Engineer: The target is a stress-response A/B barrel domain-containing protein from Ilumatobacter: MFRHVVMFKWNDDVDQAHIDEFSETLTAVAASVPEVGDFRHGPDLQISDGNYDYVIVGEYASVDDYAVYRDHPDHKALIEKYLAGSISARAAVQYDAG

The starting binder is a nanobody, numbered sequentially along its chain: QVQLQESGGGLVQAGGSLRLSCAVSGITSDPFLMYWYRQAPGKQRELVAIITWSGVAFYADSAKGRFTISRDNTKNTVYLQMDNLKPEDTAVYYCNAFYGSKEYWGQGTQVTVSS

Predicted starting complex, target first:
Amino acid sequence: MFRHVVMFKWNDDVDQAHIDEFSETLTAVAASVPEVGDFRHGPDLQISDGNYDYVIVGEYASVDDYAVYRDHPDHKALIEKYLAGSISARAAVQYDAG
Amino acid sequence: QVQLQESGGGLVQAGGSLRLSCAVSGITSDPFLMYWYRQAPGKQRELVAIITWSGVAFYADSAKGRFTISRDNTKNTVYLQMDNLKPEDTAVYYCNAFYGSKEYWGQGTQVTVSS
């Protein structure tokens, strides 16, 4: 099981409507790609200082299945519309979850 | 040149139905996401529905159960079937696409629902 965890911080000019549309579009895109397994995402609850603002956790049967999602045109369009130019920091880990 | 043209708006009595169309030109072979938004007088533009290239749809709460988004990729056209219309659905409806790192909007089509 390949697991991809990514988190990011929004730029100061990003509003709640942007975040909501991103979240809804991300759910739609992930659901449309059969190679995507469990897929969870959401904003940080702001309980602790220093956290990132948003997290995505995707599971895939293999690295090849992850690559199908990564390279999917709908995924690329989503990233270009909502993240490119709108985030100030990004961190990611990809690991074997068993 | 990418262009979006909405059609199908008009005046309808409450409880009635309308089918909006959004014809997309200037995109010939590439997948793209499509959105319907609406803007009522004095309100901010709001999301109504999203459809992926493969036809998976998501709806705002106000649209669930009454509106259906669909697409015909052979015609590059997206539809919004609106059933059981209510006066609060009165708005200008816009289609939207994101393609080639740019966002494209139609001119909008007026939907007016009388009581």

Where do they meet?

Analyst: On the target's helices, from Glu21 to Ser32 and from Pro73 to Tyr82. All structures and binding effects here are model predictions, not experimental findings.

Engineer: The binder's Asn96, in CDR3, hydrogen-bonds to the target's Lys81. Would N96W bind any differently from the starting baseline?

Analyst: Yes, much more weakly, by prediction. No reliable bound arrangement emerges. Tryptophan probably cannot fit where a small polar group meets the lysine.

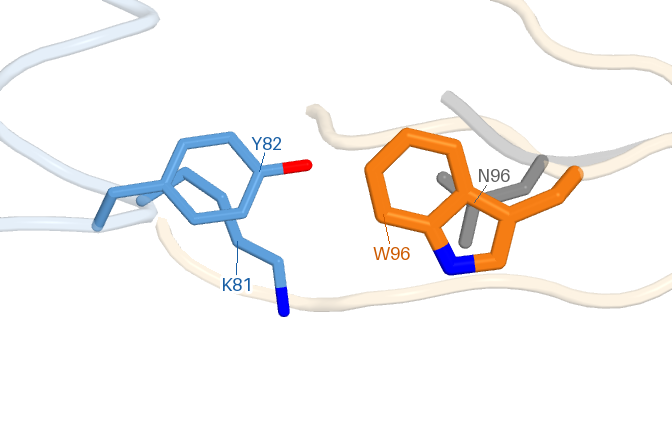
N96W near Lys81 and Tyr82, with the old side chain gray, the new one orange and target residues blue. Each close-up shows one of several predicted models, with close polar atoms joined by dashes; a bond that most other predictions lack is treated as absent in the text.

Engineer: Phe98, also in CDR3, rests against the target's Glu80 and Lys81. Which way, if any, would F98W move binding?

Analyst: Downward, in the model. Tryptophan touches the same residues, so the contacts don't explain the drop.

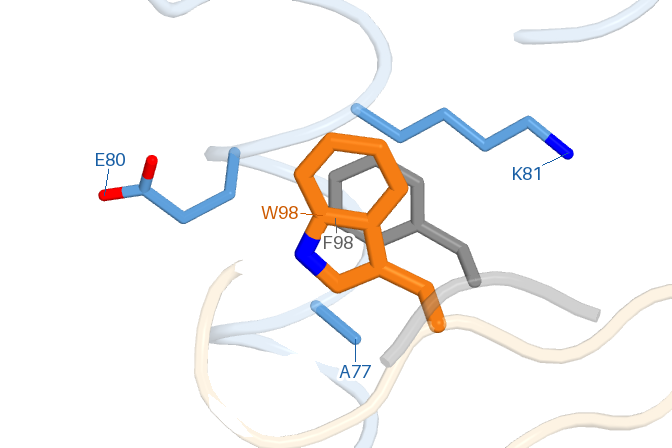
F98W beside the target's Ala77, Glu80 and Lys81.

Engineer: In CDR2, Val56 touches the target's Ser32. What is the expected outcome of V56I?

Analyst: Probably unchanged binding. Isoleucine also reaches Ala28 and Ala31, but the binder's Leu33 leaves Val29 and its Tyr35 loses a hydrogen bond to Thr25. Gains and losses may cancel.

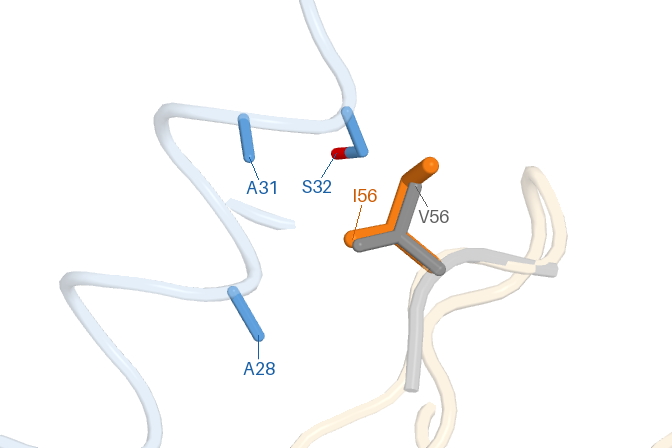
V56I with the target's Ala28, Ala31 and Ser32.

Engineer: Phe58, in CDR2, lies against the target's Thr27. Is F58G tolerated without loss of affinity?

Analyst: Yes, and predicted affinity improves greatly, so this becomes the baseline. Glycine only grazes Glu24 and Ala28, but the binder's Tyr35 now packs against Lys81, Leu47 against Glu21 and Val56 against Ala28, although Leu33 leaves Val29. Removing the ring may let the surrounding surface settle closer.

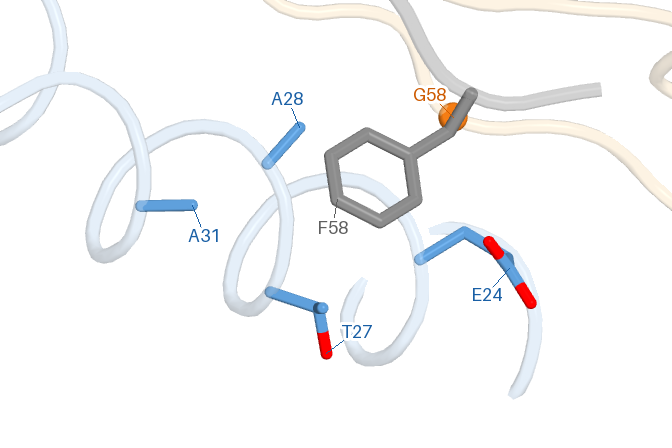
F58G near the target's Glu24, Thr27, Ala28 and Ala31.

Engineer: The binder's Phe98 now contacts Ala77, Glu80 and Lys81. What does F98I do to affinity?

Analyst: Nothing meaningful is predicted, and phenylalanine stays. Isoleucine keeps Ala77 and Lys81. Both it and the binder's Ser101 lose Glu80, while Leu33 gains packing on Val29 and Leu78. An aromatic ring seems dispensable here.

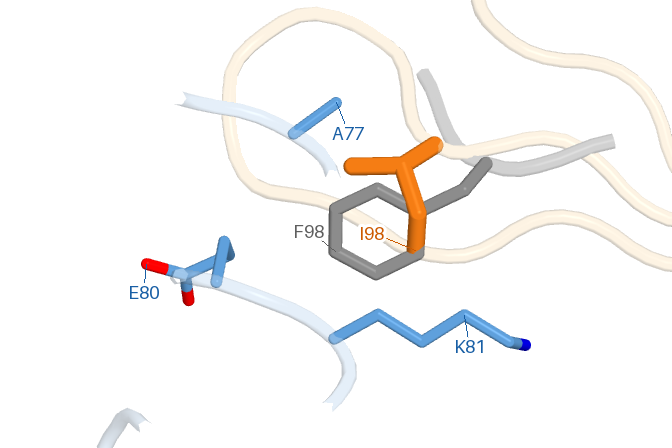
F98I beside the target's Ala77, Glu80 and Lys81.

Engineer: Thr52, in CDR2, nestles against the target's Ala28, Val29 and Ser32. Is T52S an upgrade over the baseline?

Analyst: No, it's a large predicted downgrade. Serine merely brushes Ser32 and Asp74. It keeps the hydroxyl but lacks threonine's methyl, which probably fills this largely nonpolar patch.

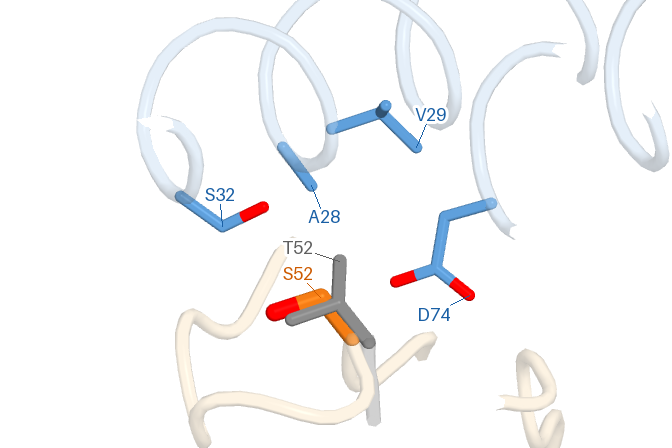
T52S among the target's Ala28, Val29, Ser32 and Asp74.

Engineer: Ser101, in CDR3, hydrogen-bonds to the target's Glu80. Would S101P bind any differently?

Analyst: Yes, more weakly, in the model. Proline hardly reaches Glu80 and cannot donate a hydrogen bond. Since F98I loses that bond at no net cost, proline's rigid backbone may also matter.

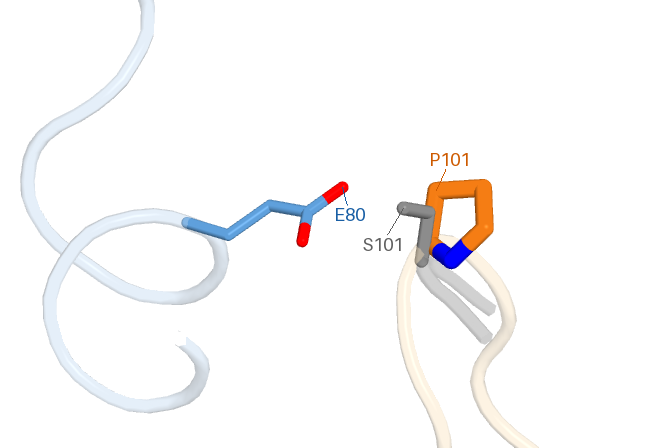
S101P next to the target's Glu80.

Engineer: Tyr35, in CDR1, packs against the target's Lys81 and hydrogen-bonds to its Tyr82. In what direction, if any, would Y35E move binding?

Analyst: Sharply downward, by prediction. Glutamate forms a salt bridge with Lys81 and still bonds to Tyr82, but the binder's contacts shift, with Leu33 losing its packing on Asp74 and Thr52 on Ala28. A charge pair apparently cannot replace the ring's broad surface.

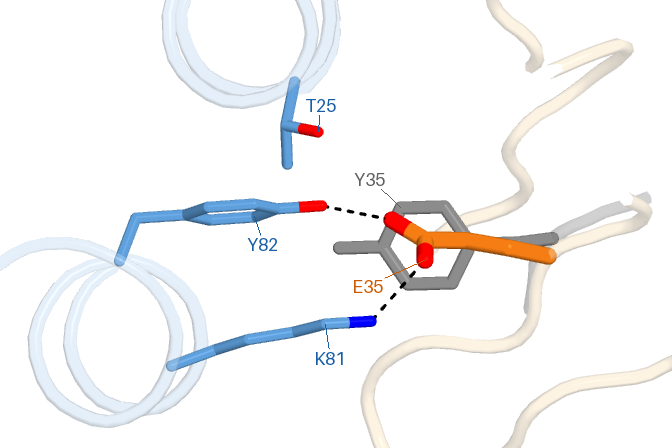
Y35E with the target's Thr25, Lys81 and Tyr82.

Engineer: Back to the binder's Thr52, against Ala28, Val29 and Ser32. What is expected of T52G?

Analyst: Probably much diminished binding. The model finds no dependable way to seat the binder. As with serine, the patch is presumably left unfilled.

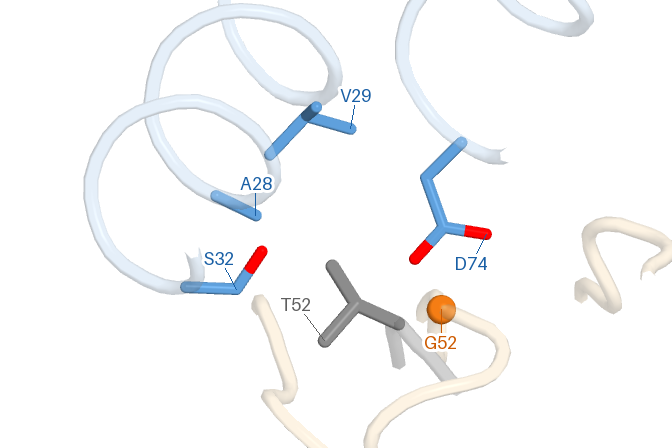
T52G among the target's Ala28, Val29, Ser32 and Asp74.

Engineer: The binder's Val56 now touches Ala28, Ala31 and Ser32. Is V56N tolerated?

Analyst: No, predicted affinity is lost. Asparagine keeps those contacts and adds a hydrogen bond to Ser32, while the binder's Thr52 loses that serine. The alanines probably suit nonpolar valine or isoleucine better than an amide that must shed water.

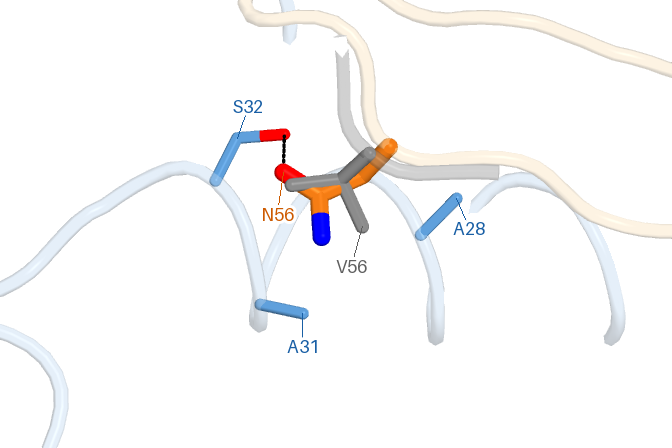
V56N with the target's Ala28, Ala31 and Ser32.

Engineer: Trp53, in CDR2, hydrogen-bonds through its backbone to the target's Asp74. What does W53L do to affinity?

Analyst: It raises predicted affinity and joins F58G in the baseline. The backbone bond survives. The binder's Phe32 replaces Pro31 against Pro73, and Leu33 gains packing on Thr25 and a backbone bond to Asp74, though Leu47 and Val56 give up some contact. The smaller side chain may let CDR1 sit more snugly.

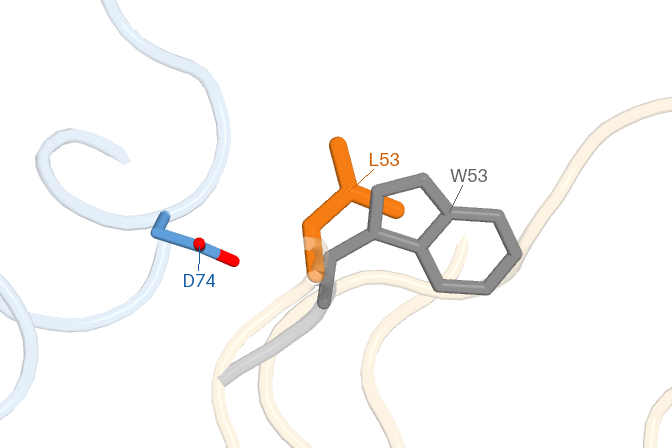
W53L beside the target's Asp74.

Engineer: Phe32, in CDR1, now leans on the target's Pro73. Is F32P an upgrade?

Analyst: No, the model makes it a sideways move, and phenylalanine stays. Proline touches Pro73, Asp74 and Ala77, but the binder's Tyr35 loses its hydrogen bonds to Thr25 and Tyr82, perhaps offsetting the gain.

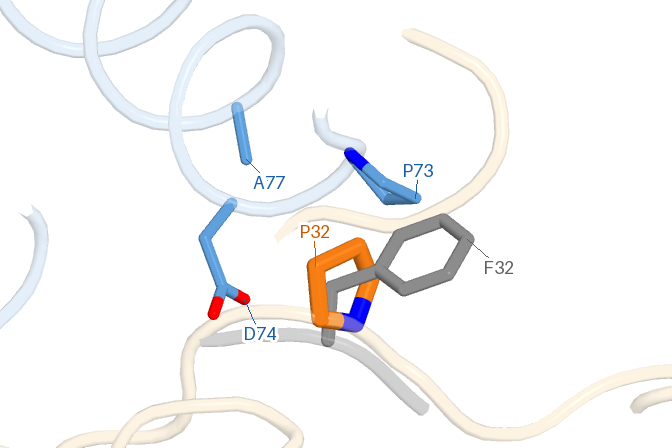
F32P with the target's Pro73, Asp74 and Ala77.

Engineer: The binder's Thr28, in CDR1, has no lasting contact with the target. Would T28S bind any differently?

Analyst: Yes, the prediction is weaker binding. Serine makes no steady contact either, but the binder's Leu33 loses its backbone bond to Asp74. Threonine may help hold the loop's shape.

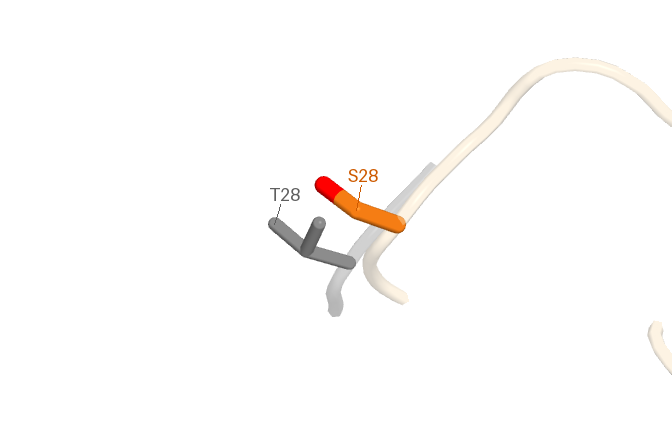
T28S, with no target residue close enough to draw.

Engineer: Leu33, in CDR1, packs against the target's Thr25, Val29, Asp74, Ala77 and Leu78, besides that backbone bond. Which way, if any, would L33H move binding?

Analyst: Steeply downward, in the model. Histidine hydrogen-bonds to Asp74 and still touches Leu78, but loses Thr25, Val29 and Ala77. The binder's Tyr35 also loses its bonds to Thr25 and Tyr82, though Arg45 gains a salt bridge with Glu21. A flat, polar ring probably suits this mostly hydrophobic pocket poorly.

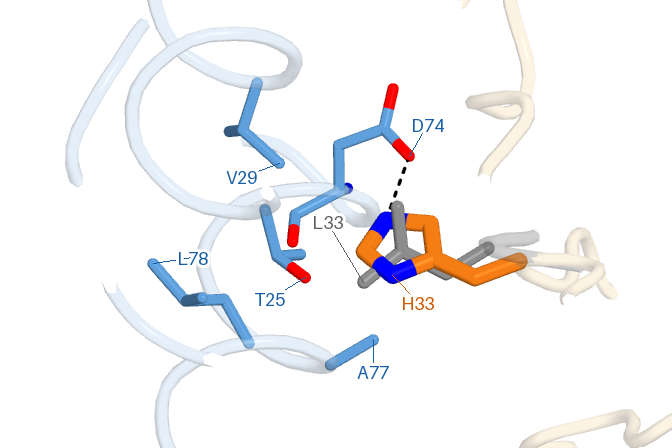
L33H among the target's Thr25, Val29, Asp74, Ala77 and Leu78.

Engineer: Ser54, in CDR2, only skims the target's Ser32 and Asp74. What is the expected outcome of S54V?

Analyst: Probably diminished binding. Valine packs against Ser32 and the binder's Val56 regains Ala31, so the contacts don't account for it. A branched side chain may strain the loop.

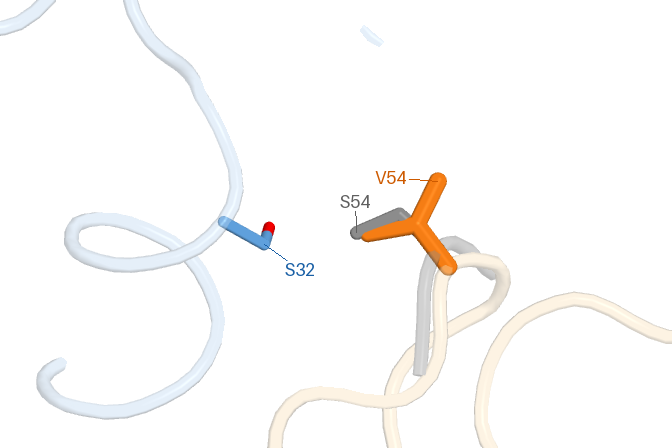
S54V next to the target's Ser32.

Engineer: Asp30, in CDR1, makes no consistent contact with the target. Is D30I tolerated without loss of affinity?

Analyst: No, predicted affinity falls heavily. Isoleucine makes no steady contact either, and the binder's Tyr35 loses its bonds to Thr25 and Tyr82. F32P loses those without net harm, so they are an incomplete explanation. Aspartate may support the loop's conformation.

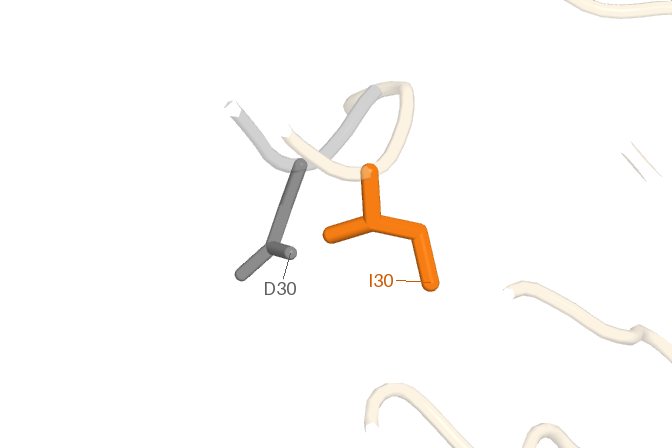
D30I, with no target residue near enough to show.

Engineer: Which design is best overall?

Analyst: W53L/F58G, predicted to bind far better than the start, with a confidently modelled interface: QVQLQESGGGLVQAGGSLRLSCAVSGITSDPFLMYWYRQAPGKQRELVAIITLSGVAGYADSAKGRFTISRDNTKNTVYLQMDNLKPEDTAVYYCNAFYGSKEYWGQGTQVTVSS

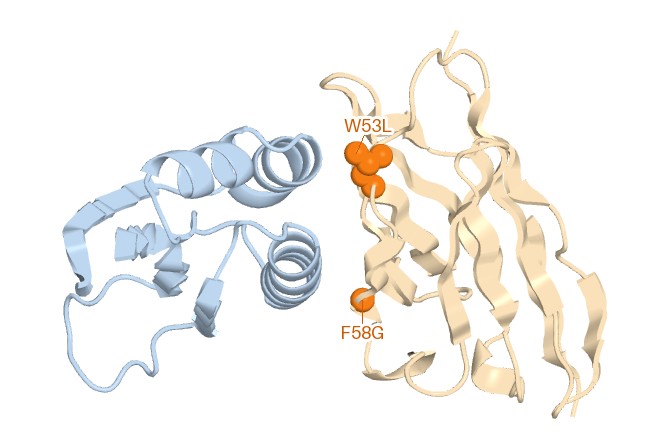
The final complex, target pale blue and binder pale orange, with side chains that differ from the start as orange spheres.

Engineer: What does this target want from a binder?

Analyst: The predictions favor close nonpolar packing against its helices. On the binder, that means leucine at 33 in the pocket by Val29 and Leu78, threonine at 52 against Ala28 and Val29, and valine or isoleucine at 56. Position 98 accepts phenylalanine or isoleucine.

Around that core, the binder's Tyr35 bonds to Thr25 and Tyr82, while Tyr37, Asn96 and Glu103 converge on the target's Lys81. Backbone bonds from positions 33 and 53 hold Asp74.

The predictions also favor less bulk at 53 and 58, and keeping the binder's Thr28, Asp30, Ser54 and Ser101, despite their limited contact. They argue against tryptophan at 96 or 98, shrinking Thr52, and trading packing side chains at 33, 35 or 56 for more polar ones, even when a new hydrogen bond or salt bridge forms.